Engineer: The target is a bacterial KTSC domain-containing protein: MERYKNTGGNSGISFFETGTDYILVKFSDTARPYKYSYQKAGCCHVEKMKALARKGSGLNTYINQYVKDLYD

The starting antibody Fv is: VH: QVQLVQSGAEVKKPGASVKVSCKASGYTFTGYYINWVRQAPGQGLEWMGWIDLDSGKTNYAQKVQGRVTMTADTSTSTAYMDLRSLRSDDTAVYYCARNSYDSETKSWLRLDVWGQGTTVTVSS VL: DIVMTQTPLSLSVTPGQPASISCKSSQSLLESDGKSYLYWYLQKPGQPPQLLIYEASNRFSGVPDRFSGSGSGTDFTLKISRVEAEDVGIYYCMQGDQYPLTFGQGTKVEIK

Analyst: All structures and binding effects discussed here come from models, and none is an experimental result.

Engineer: Numbering each chain sequentially, what do VH p.Tyr33Asp and VL p.Tyr37Asp do together?

Analyst: The variant is a poorer predicted binder, so the starting design remains our template. VH Tyr33 hydrogen-bonds to target Ser14 and packs against Phe15, while VL Tyr37 rests against target Arg32. With the aspartates, no reliable binding arrangement emerges. Short, charged side chains probably cannot replace that aromatic surface, though either substitution could be responsible.

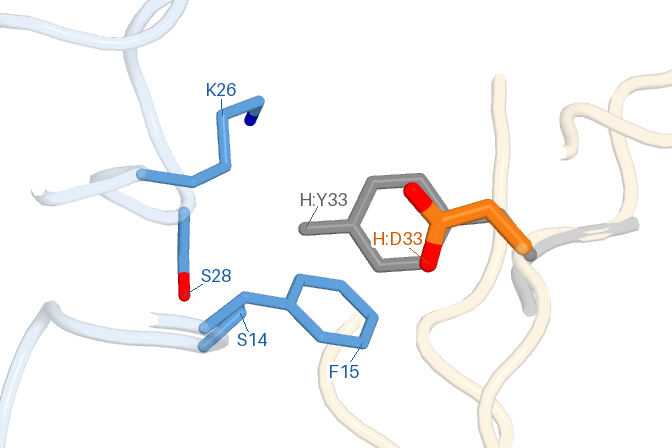
VH p.Tyr33Asp overlaid on the template's pose near target Ser14, Phe15, Lys26 and Ser28, with the old side chain gray, the new one orange and target residues blue. Dashes in these pictures mark polar contacts in a single prediction; the text follows the consensus of the predictions, so the two can differ.

Engineer: What about VH p.Asp54Tyr with VL p.Ser36Thr?

Analyst: This pair is predicted to be helpful and becomes the template. VH position 54, in CDR-H2, packs against target Arg3 before and after, but a ring offers arginine a broader face, which may explain the gain. VL position 36 makes no stable contact either way. Elsewhere, VH Lys57 gains a hydrogen bond to the target Ser11 backbone, while the VH Thr30 bond to target Arg3 and some contacts with Glu17 disappear.

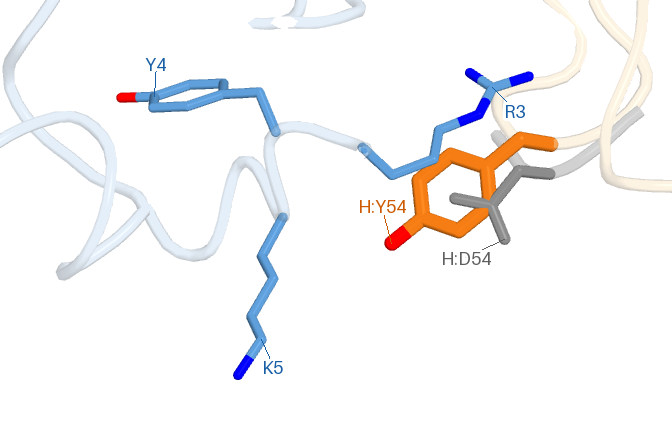
VH p.Asp54Tyr beside target Arg3, Tyr4 and Lys5.

Engineer: And VH p.Leu53Pro with VH p.Leu111Met?

Analyst: The variant is superior by the score, and both substitutions stay. Neither position holds onto the target, before or after, so the effect is presumably indirect, perhaps through loop shape. VH Thr30 regains its backbone hydrogen bond to target Arg3, and VH Tyr33 and Tyr101 add packing against target Ser14 and Glu17, respectively.

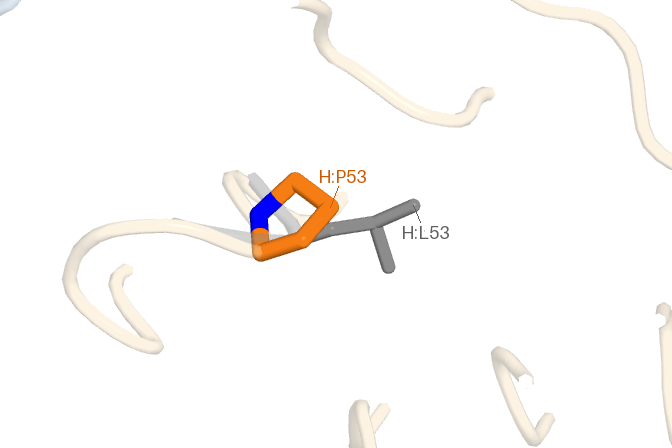
VH p.Leu53Pro, with no target residue close enough to draw.

Engineer: How does VL p.Gly96Phe fare?

Analyst: It is predicted to be very harmful and is dropped. This CDR-L3 glycine grazes target Ala31 and Arg32, and with phenylalanine the complex cannot be modelled confidently. The ring may crowd the target loop, or CDR-L3 may need glycine's backbone freedom.

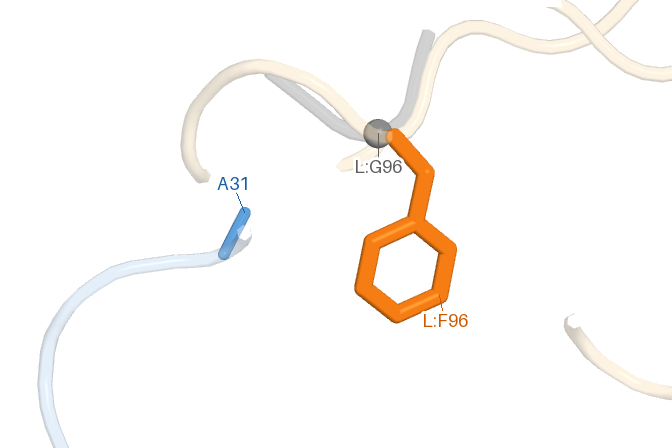
VL p.Gly96Phe near target Ala31.

Engineer: What happens with VH p.Tyr101Ser and VL p.Tyr37Asn?

Analyst: They are predicted to be harmless but bring no real gain, so the template stands. VH Tyr101, in CDR-H3, packs against target Met1 and Glu17 and hydrogen-bonds to the latter. Serine keeps only Met1, adding a bond to its backbone. VL Asn37 merely brushes target Arg32, and VL Glu31 loses its salt bridge there. New contacts may compensate: VH Lys106 engages target Glu17 and Thr18, and VL Leu30 meets target Arg32.

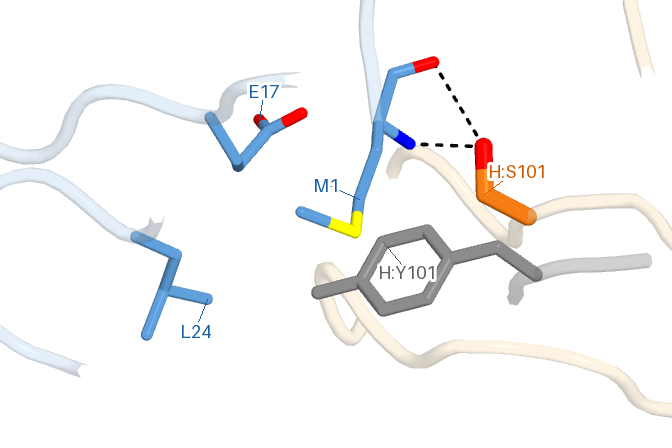
VH p.Tyr101Ser with target Met1, Glu17 and Leu24.

Engineer: Consider VH p.Tyr32Phe with VH p.Asp52Thr.

Analyst: That makes a much poorer predicted binder, and neither is kept. VH Tyr32 only skims target Arg3, whereas VH Asp52 forms a salt bridge with it. The variant has no dependable pose. Losing the negative charge is the likelier cause, although the pairing prevents a firm assignment.

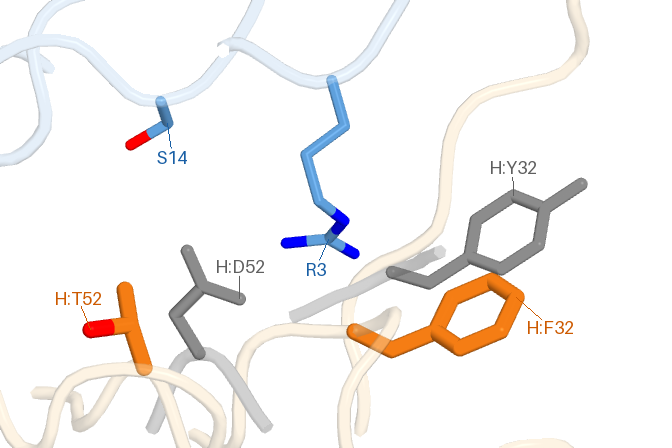
VH p.Tyr32Phe and p.Asp52Thr near target Arg3 and Ser14.

Engineer: What of VH p.Asn59Ser with VL p.Tyr37Ser?

Analyst: The result is inferior by the score and is set aside. VH position 59 loses its faint contact with target Ser28 and Asp29, and VL position 37 no longer packs against target Arg32. The VL Asp33 salt bridge to that arginine also goes, as does some CDR-H3 packing. The tyrosine may help position Arg32, but the earlier asparagine variant shows that its loss can be tolerated.

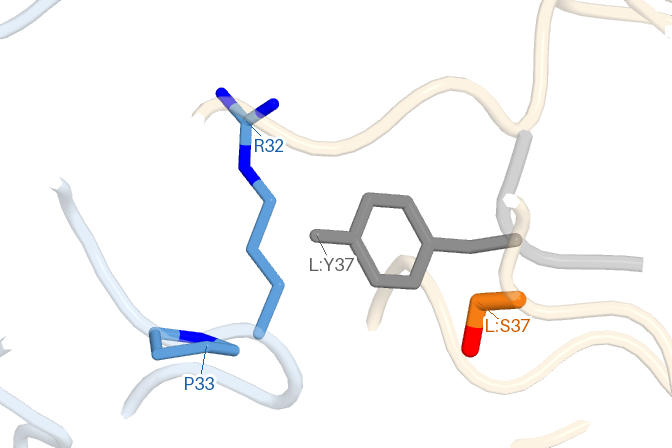
VL p.Tyr37Ser beside target Arg32 and Pro33.

Engineer: And VH p.Ser55Asp with VH p.Ser107Ala?

Analyst: This is a better predicted binder and takes over as the template. Neither the serines nor their replacements engage the target steadily, so the contacts leave the gain unexplained.

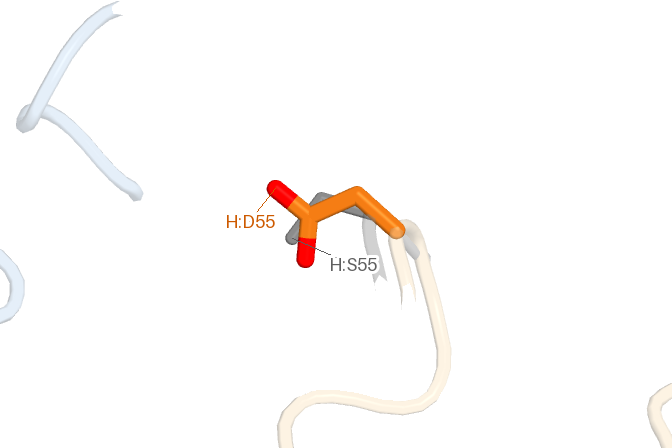
VH p.Ser55Asp, with no target residue within drawing range.

Engineer: What does VH p.Leu109Gly do alone?

Analyst: It is predicted to be helpful and is carried forward. Neither leucine nor glycine makes a lasting target contact, but the neighbors rearrange. VH Trp108 takes over from VH Arg110 in hydrogen-bonding to the target Ala31 backbone. VH Asn59 gains a bond to the target Ser28 backbone, and VL Tyr99 gains one to target Lys26. Glycine's flexibility plausibly lets CDR-H3 settle more closely.

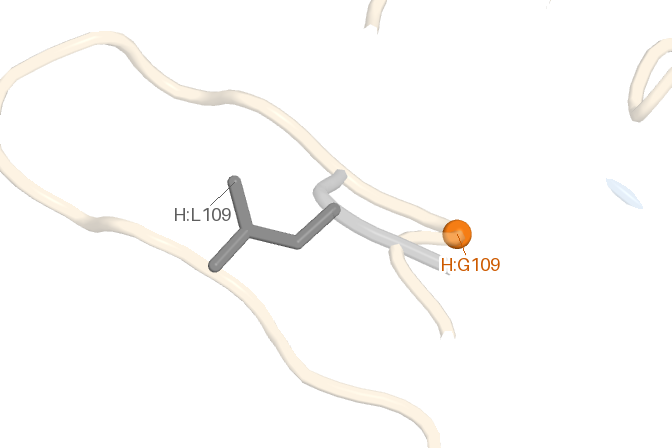
VH p.Leu109Gly, with the old binder overlaid on the new pose and no target residue near enough to show.

Engineer: How about VH p.Asp52Asn, VH p.Tyr101Phe and VL p.Ser32Pro together?

Analyst: The variant is far inferior by the score, so the template is unchanged. Neutral VH Asn52 loses the salt bridge to target Arg3, and the VH Thr30 bond to that residue vanishes too. VL Pro32 gives up serine's hydrogen bond to the target Asp72 backbone. VH Phe101 loses the hydrogen bond to target Glu17 but extends its packing to Leu24. Both variants lacking VH Asp52 fare badly, which implicates its charge without isolating it.

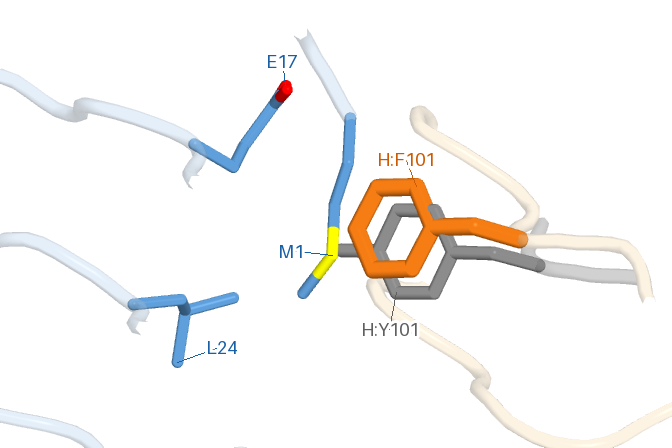
VH p.Tyr101Phe among target Met1, Glu17 and Leu24.

Engineer: Does VL p.Gln98Glu matter?

Analyst: It is predicted to be harmless, with no clear benefit, and is not adopted. Both side chains only graze target Ala31, so the added charge apparently finds no partner.

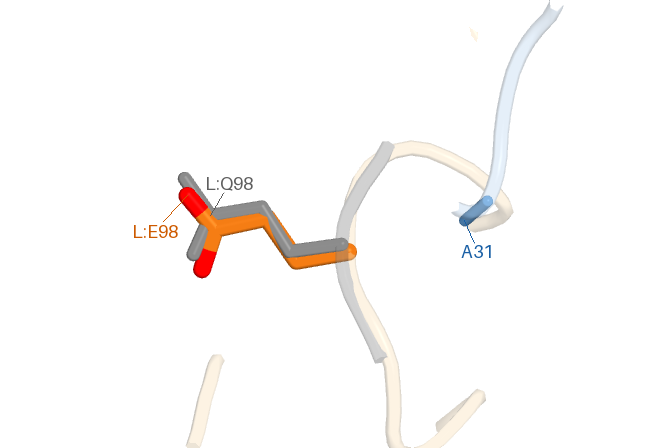
VL p.Gln98Glu near target Ala31.

Engineer: What follows from VH p.Trp108Met with VL p.Glu31Thr?

Analyst: They are predicted to be strongly harmful and are discarded. VH Trp108 spreads across target Met1, Phe15, Lys26 and Pro33. Methionine retains a backbone hydrogen bond to target Ala31 but packs against that residue alone. VL Thr31 still touches target Arg32 but cannot form glutamate's salt bridge, and VH Tyr101 lets go of target Glu17. Both the lost ring and the lost charge could contribute.

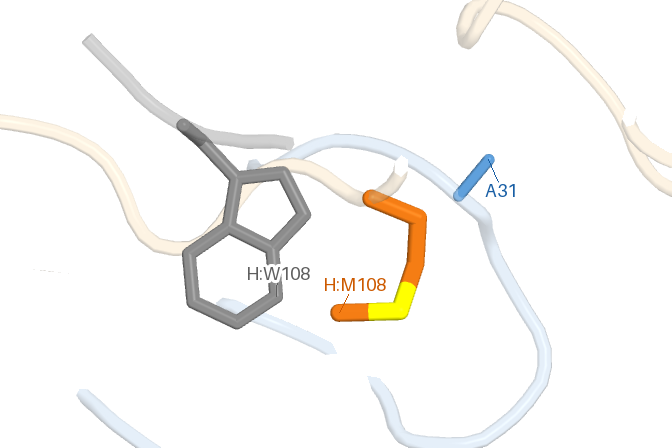
VH p.Trp108Met near target Ala31, with the old binder overlaid on the new pose.

Engineer: And VH p.Tyr101Phe with VH p.Arg110Leu and VL p.Phe60Leu?

Analyst: These give a better predicted binder, our new template. VH Phe101 again trades the hydrogen bond to target Glu17 for packing that covers Met1, Glu17 and Leu24, a largely greasy patch that may suit it. VH position 110 and VL position 60 have no persistent target contacts before or after, while VL Asp33 now packs against target Asp72. Credit cannot be divided, but the earlier setback involving VH Phe101 probably came from its companions.

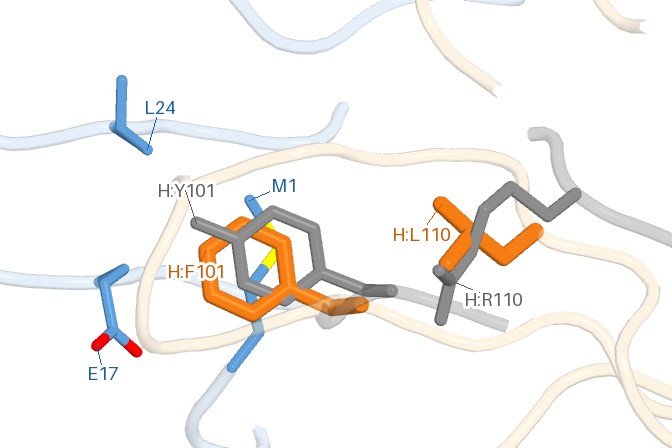
VH p.Tyr101Phe and p.Arg110Leu, shown with target Met1, Glu17 and Leu24.

Engineer: What about VH p.Trp108Leu with VL p.Tyr37Ser?

Analyst: The pair is markedly inferior by the score and is not retained. VH Leu108 packs only against target Lys26 and Ala31, and VL Ser37 again leaves target Arg32. VH Phe101 shifts from target Glu17 and Leu24 toward Phe15 and Lys26, and VH Lys106 loses its salt bridge to target Glu17. As with methionine, a smaller hydrophobic residue seems unable to fill tryptophan's place, though the VL substitution may share the blame.

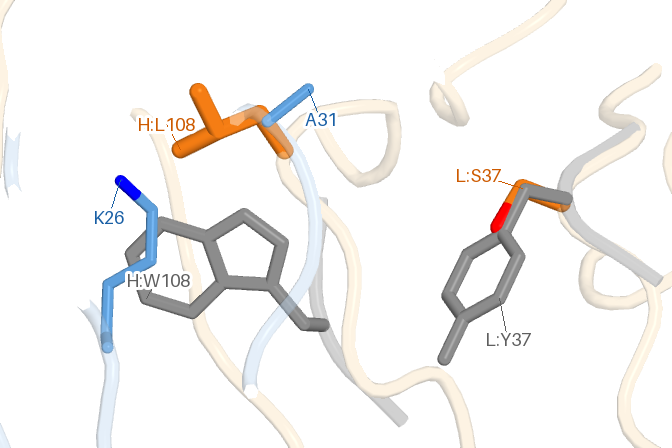
VH p.Trp108Leu and VL p.Tyr37Ser with target Lys26 and Ala31, the old binder overlaid on the new pose.

Engineer: How does VL p.Ser32Thr compare?

Analyst: It is about level by the score, so serine stays. Threonine, which also carries a hydroxyl, preserves the hydrogen bond to the target Asp72 backbone. VL Asp33 stops packing against that residue, at little apparent cost.

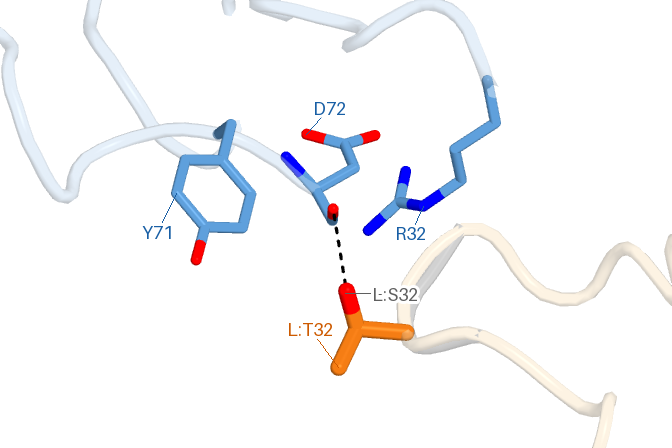
VL p.Ser32Thr near target Arg32, Tyr71 and Asp72.

Engineer: Which design comes out best overall?

Analyst: The current template, a far better predicted binder than the start, with a confidently modelled interface. It carries VH p.Leu53Pro, p.Asp54Tyr, p.Ser55Asp, p.Tyr101Phe, p.Ser107Ala, p.Leu109Gly, p.Arg110Leu and p.Leu111Met, plus VL p.Ser36Thr and p.Phe60Leu.

Its sequence is: VH: QVQLVQSGAEVKKPGASVKVSCKASGYTFTGYYINWVRQAPGQGLEWMGWIDPYDGKTNYAQKVQGRVTMTADTSTSTAYMDLRSLRSDDTAVYYCARNSFDSETKAWGLMDVWGQGTTVTVSS VL: DIVMTQTPLSLSVTPGQPASISCKSSQSLLESDGKTYLYWYLQKPGQPPQLLIYEASNRLSGVPDRFSGSGSGTDFTLKISRVEAEDVGIYYCMQGDQYPLTFGQGTKVEIK

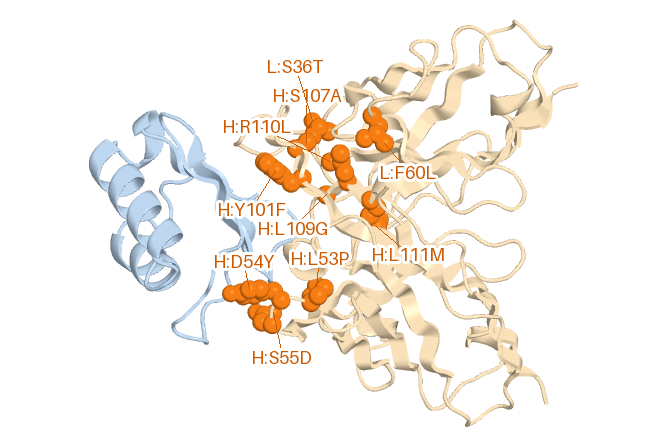
The whole final complex, with the target pale blue, the binder pale orange and side chains that differ from the start as orange spheres.

Engineer: So what does this target want from a binder?

Analyst: The predictions favor aromatic packing flanked by matched charges. VH Trp108 covers target Met1, Phe15, Lys26 and Pro33, and VH Tyr33 covers target Ser14 and Phe15. VH Phe101 suits the neighboring patch, though that position is more forgiving. Target Arg3 and Arg32 are each best met by acid and a ring: VH Asp52 and Tyr54 for the first, VL Glu31, Asp33 and Tyr37 for the second. VH Lys106 pairs with target Glu17, VL Tyr99 lies along target Asp29 to Ala31, and a small hydroxyl side chain at VL position 32 reaches the target Asp72 backbone.

Loop positions away from direct contact also offer predicted gains, most clearly glycine at VH position 109. The models argue against bulk at VL Gly96 and, from combined substitutions only, against neutralizing VH Asp52 or shrinking VH Trp108 and Tyr33.